The target is the anti-sigma F factor antagonist from Lachnospiraceae.

Target sequence: MKTENKLEMISPMVKNSGATYRVKEHCLIVELKSDLDHHVSIQVKEHSDRIIQTENIRHVIFDFSNTSFMDSSGIGVIMGRYKQVKFTGGSLAVTGITPPVDRILKISGLYKIIQKYETIKEALNAF

Starting minibinder: DEEEDLDEDEFVELFFRVMDYLDAIKEARRRGDYEAMRELIRIALSNPKLRKLFVKLAKLFDPELSEEIEELEAELDQ

Predicted complex (target, then binder):
């Protein structure tokens, strides 16, 4: 049996949650498909919790390319994932940040604990 | 009440504490319990570690609270 940790095919995407999920090189990549509101935040929390618990996840990337807003629930889910991976020395990054989301992250102070990159590839390379 | 000196773990803990207050305030307001709402705001404003982040996040996520926060700040600062 040969387990590949480089660029691997990842579990099927879950399309009913407002986000898609893939694992690459111990990194959970969450591609948001809509605004990160209360409903989407609950689903992202549930799906990412399961993946982090069952896969060997060290880092998390949230891709905001299709997201123009998030509320306090969205911030909470980002912070919760940060806490989970920080425990094992991992990091959380955000990519595809739009101006409205950038303002939210700046005002809330989240750039103190997370890193912004332009692309998922750049974030993966920085880990 | 300077959060600029907090490390990452302290910031995260403070953030969740503030969000708990904001959630409780929204719930109290939704059920019409305005005395509970005001008491929760006063408690958050009275804690020097919470106050600055609480005001920032309240204005960002629940801007309807801005006038009540300003009134209660004035009362506490007398």
């Amino acid at each position: 049996m040969k387990t590949e940790n480089k660029l691997e095919m990842i579990s099927p995407m879950v399309k009913n949650s407002g986000a898609t999920y893939r694992v690459k090189e111990h990194c959970l990549i969450v591609e948001l498909k809509s605004d990160l509101d209360h409903h989407v935040s609950i689903q992202v929390k549930e799906h990412s919790d399961r993946i982090i618990q069952t896969e060997n996840i060290r880092h998390v990337i949230f891709d905001f390319s299709n997201t123009s807003f998030m509320d306090s629930s969205g911030i909470g889910v980002i912070m919760g994932r940060y806490k989970q991976v920080k425990f094992t020395g991992g990091s959380l990054a955000v990519t595809g940040i739009t101006p409205p989301v950038d303002r939210i992250l700046k005002i809330s102070g989240l750039y103190k604990i997370i890193q912004k990159y332009e692309t998922i590839k750049e974030a993966l390379n920085a880990f | 009440d300077e959060e600029e000196d907090l490390d990452e773990d302290e910031f995260v803990e403070l953030f969740f504490r503030v969000m708990d207050y904001l959630d409780a305030i929204k719930e109290a307001r939704r059920r019409g319990d305005y005395e509970a709402m005001r008491e929760l705001i006063r408690i958050a404003l009275s804690n020097p570690k919470l106050r600055k982040l609480f005001v920032k996040l309240a204005k960002l996520f629940d801007p309807e609270l801005s006038e009540e926060i300003e009134e209660l700040e004035a009362e506490l600062d007398q």

All structures and effects of edits described here come from computational prediction, not measurement.

The first mutant, F15→M/F16→D in binder helix 1, scores far above the starting design and becomes the parent. M15 keeps the phenylalanine's contacts with target I75, M79 and S108, while binder F11 picks up target L110. F16 lies against target M79 and K83, whereas D16 forms a salt bridge with K83. An acid plausibly suits that lysine better, though either edit could account for the gain.

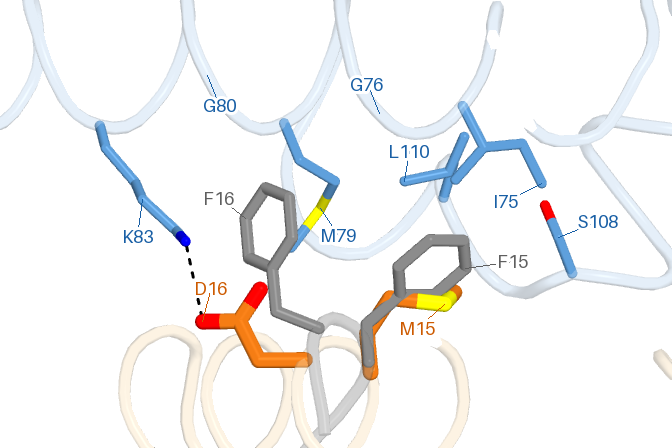
F15→M/F16→D near target I75, M79 and K83, with old side chains gray, new ones orange and target residues blue. Throughout, dashed lines are the polar contacts of just the one model drawn; the text follows the consensus of the predictions, so the two can differ.

With E8→H/F11→I, both in helix 1, the modelled interaction gets much weaker. H8 keeps a hydrogen bond to target Y82 but gives up the salt bridge to K86. I11 still touches target K112 and I113 but loses G109 and L110, suggesting that it lacks the ring's reach.

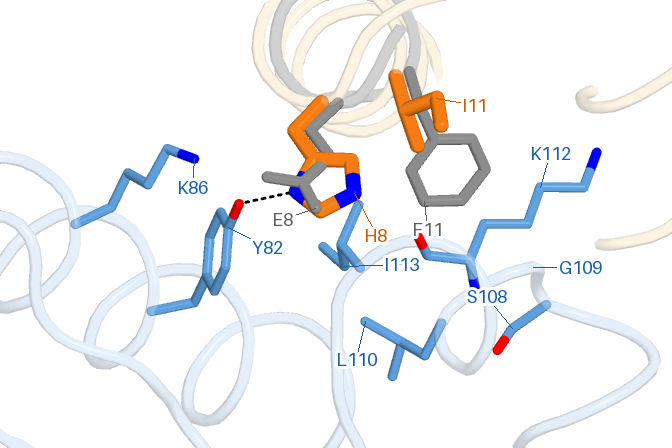
E8→H/F11→I beside target Y82, K86, G109 and L110.

L57→A/L60→N, in helix 3, is predicted to destabilize the complex severely. In the parent, L57 rests against target S108, and L60 against I104 and I107. The mutant cannot be placed reliably on the target, so its contacts are unknown, but losing this much nonpolar surface is a likely cause.

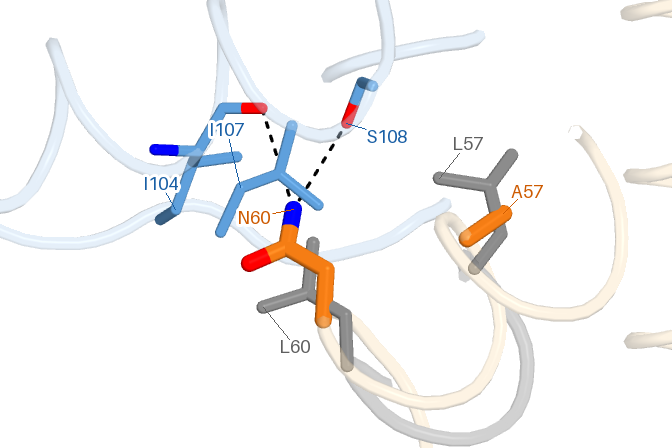
L57→A/L60→N with target I104, I107 and S108.

E4→D/F11→Y/M19→L strengthens the modelled interaction and is carried forward. Y11 keeps the ring's packing and adds hydrogen bonds to the target backbone at S108, G109 and L110. Loop residue 4 still only grazes target K112, and L19 in helix 1 meets target S72 and I75 as methionine does. The tyrosine hydroxyl is the likeliest contributor, although it is not tested alone.

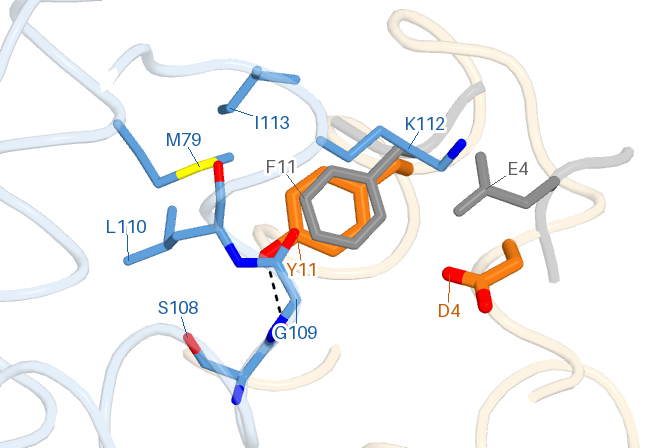
E4→D/F11→Y near target S108, G109, L110 and K112.

E8→I/D16→W/F61→H scores far below the new parent. I8 cannot hydrogen-bond to target Y82, and W16 trades the K83 salt bridge for contact with target M79 and G80. In helix 3, H61 keeps the phenylalanine's neighbors and adds hydrogen bonds to target S108 and the M70 backbone. Those bonds may not repay the lost charge pair or the cost of a polar ring beside target I75 and I104.

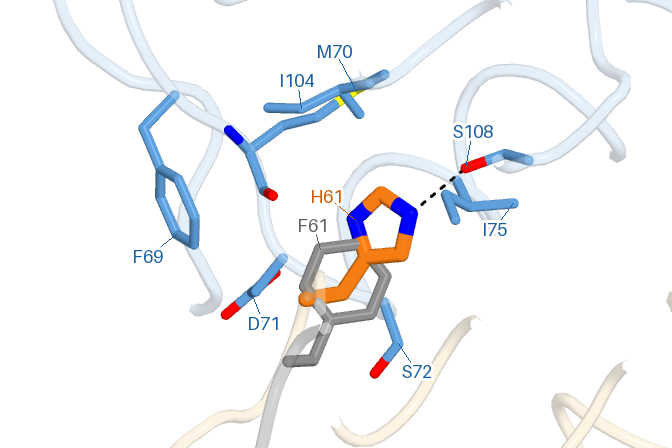
F61→H among target M70, I75, I104 and S108.

The modelled interaction also weakens sharply with L22→F/D23→L/F61→K. The helix 1 positions, 22 and 23, have little contact with the target before or after. K61 stays against target D71 and S72 but loses I75 and I104, which suggests that this site prefers a hydrophobic ring.

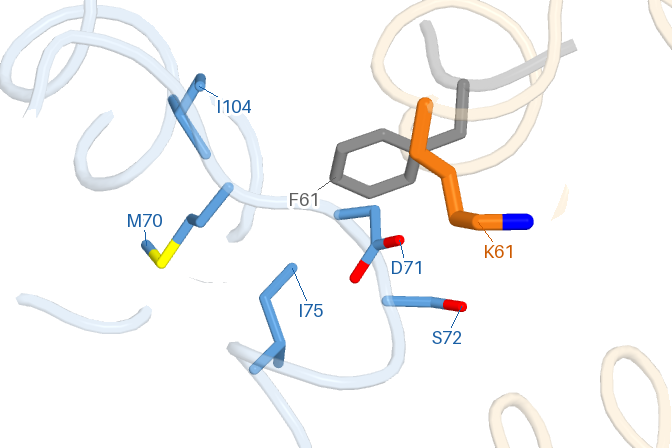
F61→K near target D71, S72, I75 and I104.

D7→W/L57→Q is predicted to destabilize the complex. W7, in the N-terminal loop, leans on target K112, which the aspartate only brushes. Q57 stays against target S108 and hydrogen-bonds to the I107 backbone. However, binder L6 loses its backbone bond to K112, and V12 and M15 lose target M79 and I75 respectively, possibly outweighing the additions.

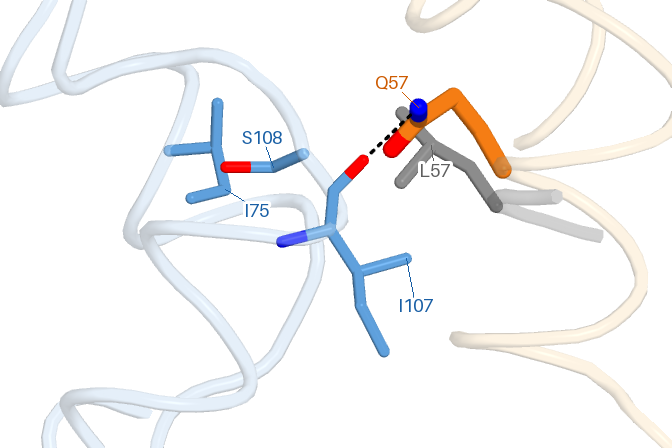
L57→Q beside target I75, I107 and S108.

L6→M/E8→I scores about level with the parent, which is kept. The loop's backbone bond from residue 6 to target K112 disappears, as does residue 8's hydrogen bond to target Y82. Neither seems essential, so the large drop with E8→I/D16→W/F61→H probably comes from its other edits.

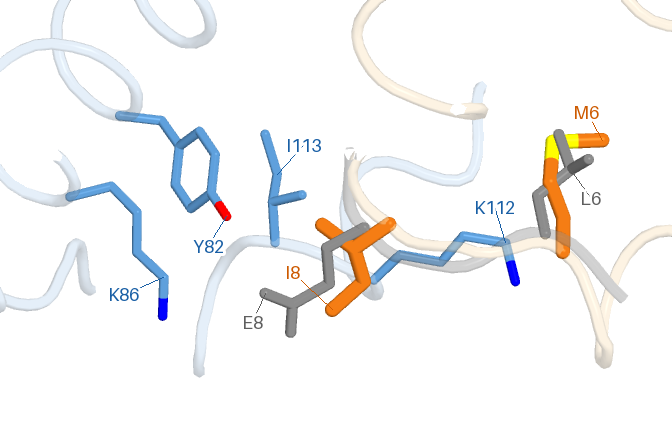
L6→M/E8→I near target Y82, K86, K112 and I113.

For E3→D/Y11→L, the modelled interaction is far weaker. D3, in the loop, gains a backbone hydrogen bond to target K112. L11 touches only that lysine, giving up the tyrosine's hydrogen bonds and most of its packing. Hydrophobicity alone appears insufficient at position 11.

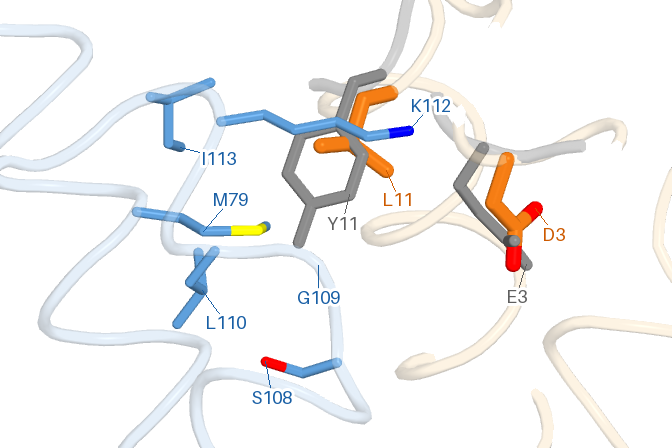
E3→D/Y11→L with target S108, G109, L110 and K112.

Y11→H/L57→Q scores well below the parent, by a large margin. H11 keeps the bond to the target S108 backbone but loses those to G109 and L110, along with contact with I113. Q57 hydrogen-bonds to target I107 and S108. The smaller ring probably fills the tyrosine's site poorly, though both mutants carrying Q57 fare worse than the parent.

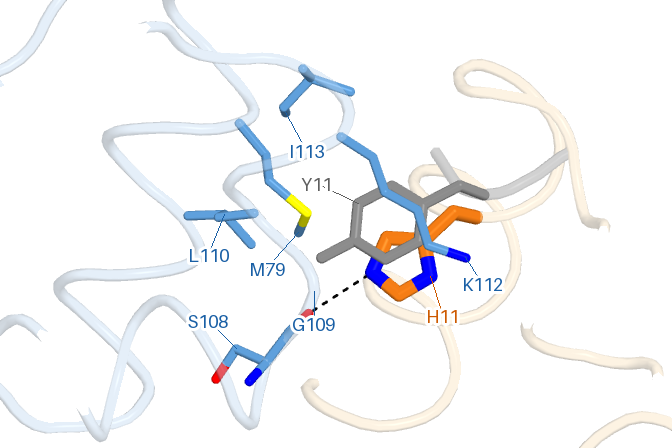
Y11→H beside target S108, G109, L110 and I113.

Y11→W/D23→M/L60→F weakens the modelled interaction. W11 covers target G109, L110, K112 and I113 and reaches M79, but makes none of the tyrosine's hydrogen bonds. M23 merely skims the target, and F60 adds target R103 to the leucine's contacts. A large ring may preserve the packing at position 11 without replacing the hydroxyl.

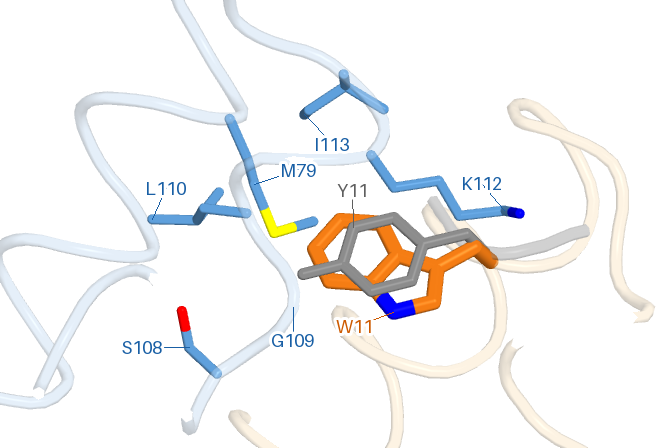
Y11→W against target M79, G109, L110, K112 and I113.

E8→D/D16→S is predicted to destabilize the complex greatly. D8 exchanges the hydrogen bond to target Y82 for a salt bridge with K112, while S16 loses the bridge to K83 and hardly reaches the target. Since position 8 tolerates isoleucine in L6→M/E8→I, the missing acid at 16 is the likelier cause.

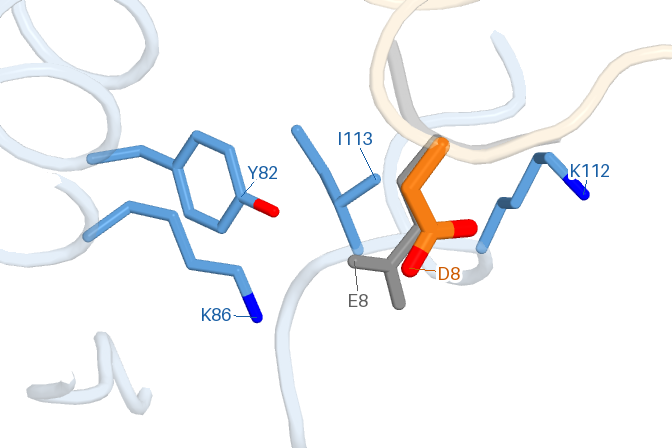
E8→D near target Y82, K86 and K112.

The mutant E8→Q/Y11→S/L19→T scores far below the parent. Q8 loses target Y82 and I113, whereas T19 keeps the leucine's contacts. S11 has only a glancing contact with target K112: it offers a hydroxyl, but is presumably too short to deliver it to the backbone that tyrosine reaches.

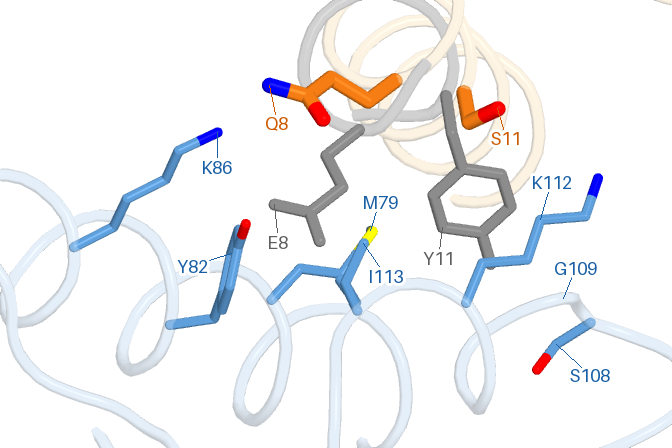
E8→Q/Y11→S with target Y82, S108, G109, K112 and I113.

The modelled interaction gets weaker with D9→G/L57→M/L60→F. G9 removes a salt bridge to target K86 and puts a flexible residue into helix 1, either of which could be costly. M57 adds contact with target I75, and F60 keeps I104 and I107, but binder L53 loses target S108. The larger side chains may shift how helix 3 sits.

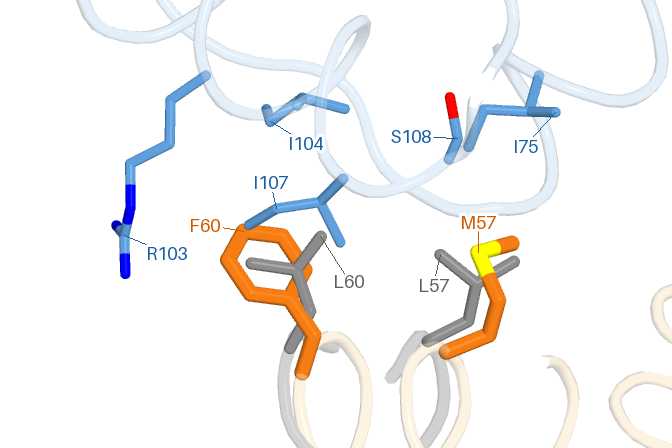
L57→M/L60→F beside target I75, I104, I107 and S108.

E3→I/I43→E is predicted to stabilize the complex, and this mutant becomes the parent. E3 only brushes target K112, whereas I3 settles against target G109 and makes a backbone hydrogen bond to K112, perhaps anchoring the loop. Position 43, in helix 2, has no lasting target contact as either residue, so contacts cannot explain any share it has in the gain.

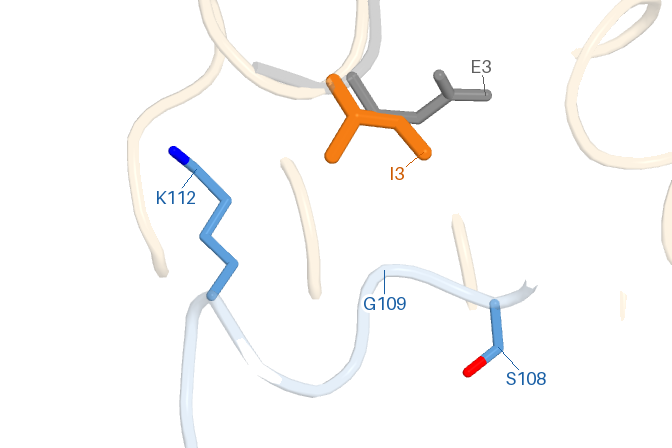
E3→I near target S108, G109 and K112.

D4→N/Y11→G/L53→F makes the modelled interaction much weaker. Residue 4 remains peripheral, and F53 in helix 3 loosens the leucine's contact with target S108. G11 loses all of the tyrosine's contacts, probably the main cost given the other substitutions there.

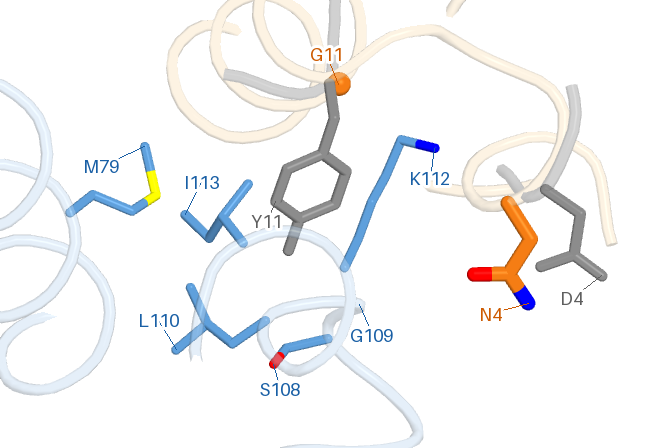
D4→N/Y11→G with target S108, G109, L110 and K112.

L6→F/L19→F scores below the parent. F6 keeps the backbone bond to target K112, and F19 still touches target I75. Yet binder M15 loses target I75 and S108, and Y11 no longer packs against S108, so the added bulk may displace its neighbors in helix 1.

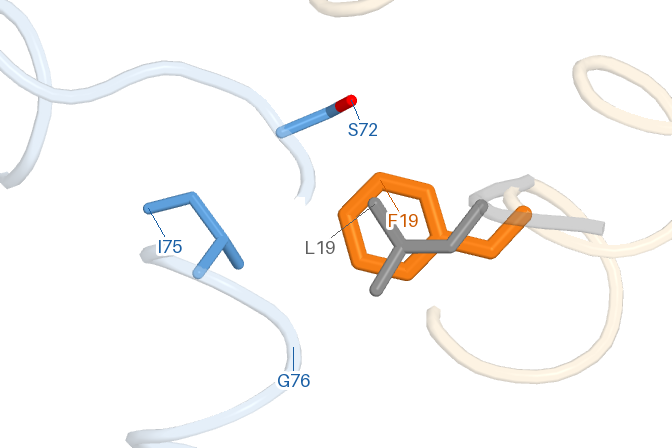
L19→F beside target S72, I75 and G76.

The best design carries E3→I/E4→D/F11→Y/F15→M/F16→D/M19→L/I43→E. It scores far above the start, and its interface is predicted with confidence.

Final sequence: DEIDDLDEDEYVELMDRVLDYLDAIKEARRRGDYEAMRELIREALSNPKLRKLFVKLAKLFDPELSEEIEELEAELDQ

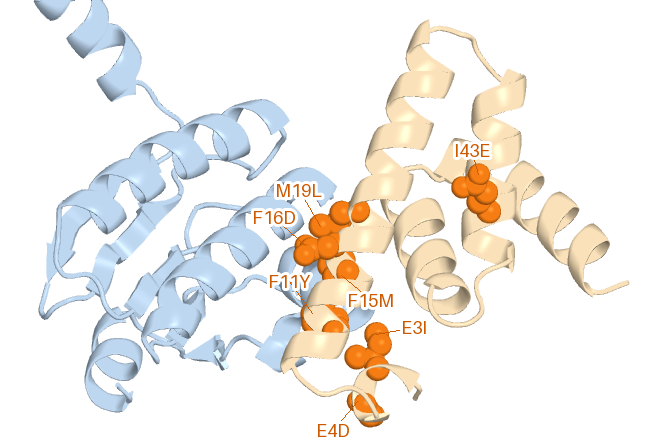
The final complex, with the target pale blue, the binder pale orange and side chains that differ from the start as orange spheres.

The predictions favor a binder that covers the target's hydrophobic patch with helices 1 and 3 and pairs acids with the neighboring lysines. The clearest preference is tyrosine at binder position 11, which both packs against the target and hydrogen-bonds to its S108–L110 backbone. In helix 1, V12, M15 and L19 together cover target I75, M79 and I113, while D16 pairs with target K83 and D9 with K86. In helix 3, the favored residues are leucines at 53, 57 and 60 against target I104, I107 and S108, and phenylalanine at 61 against I75 and I104. I3 may help hold the loop against target G109, and positions 6 and 8 appear more forgiving.

The predictions argue against replacing Y11, removing the acids at 9 or 16, putting polar residues at 57, 60 or 61, and adding bulky rings at 19, 53 or 60, even where new contacts result. Because every mutant combines edits, these preferences for individual positions remain inferences.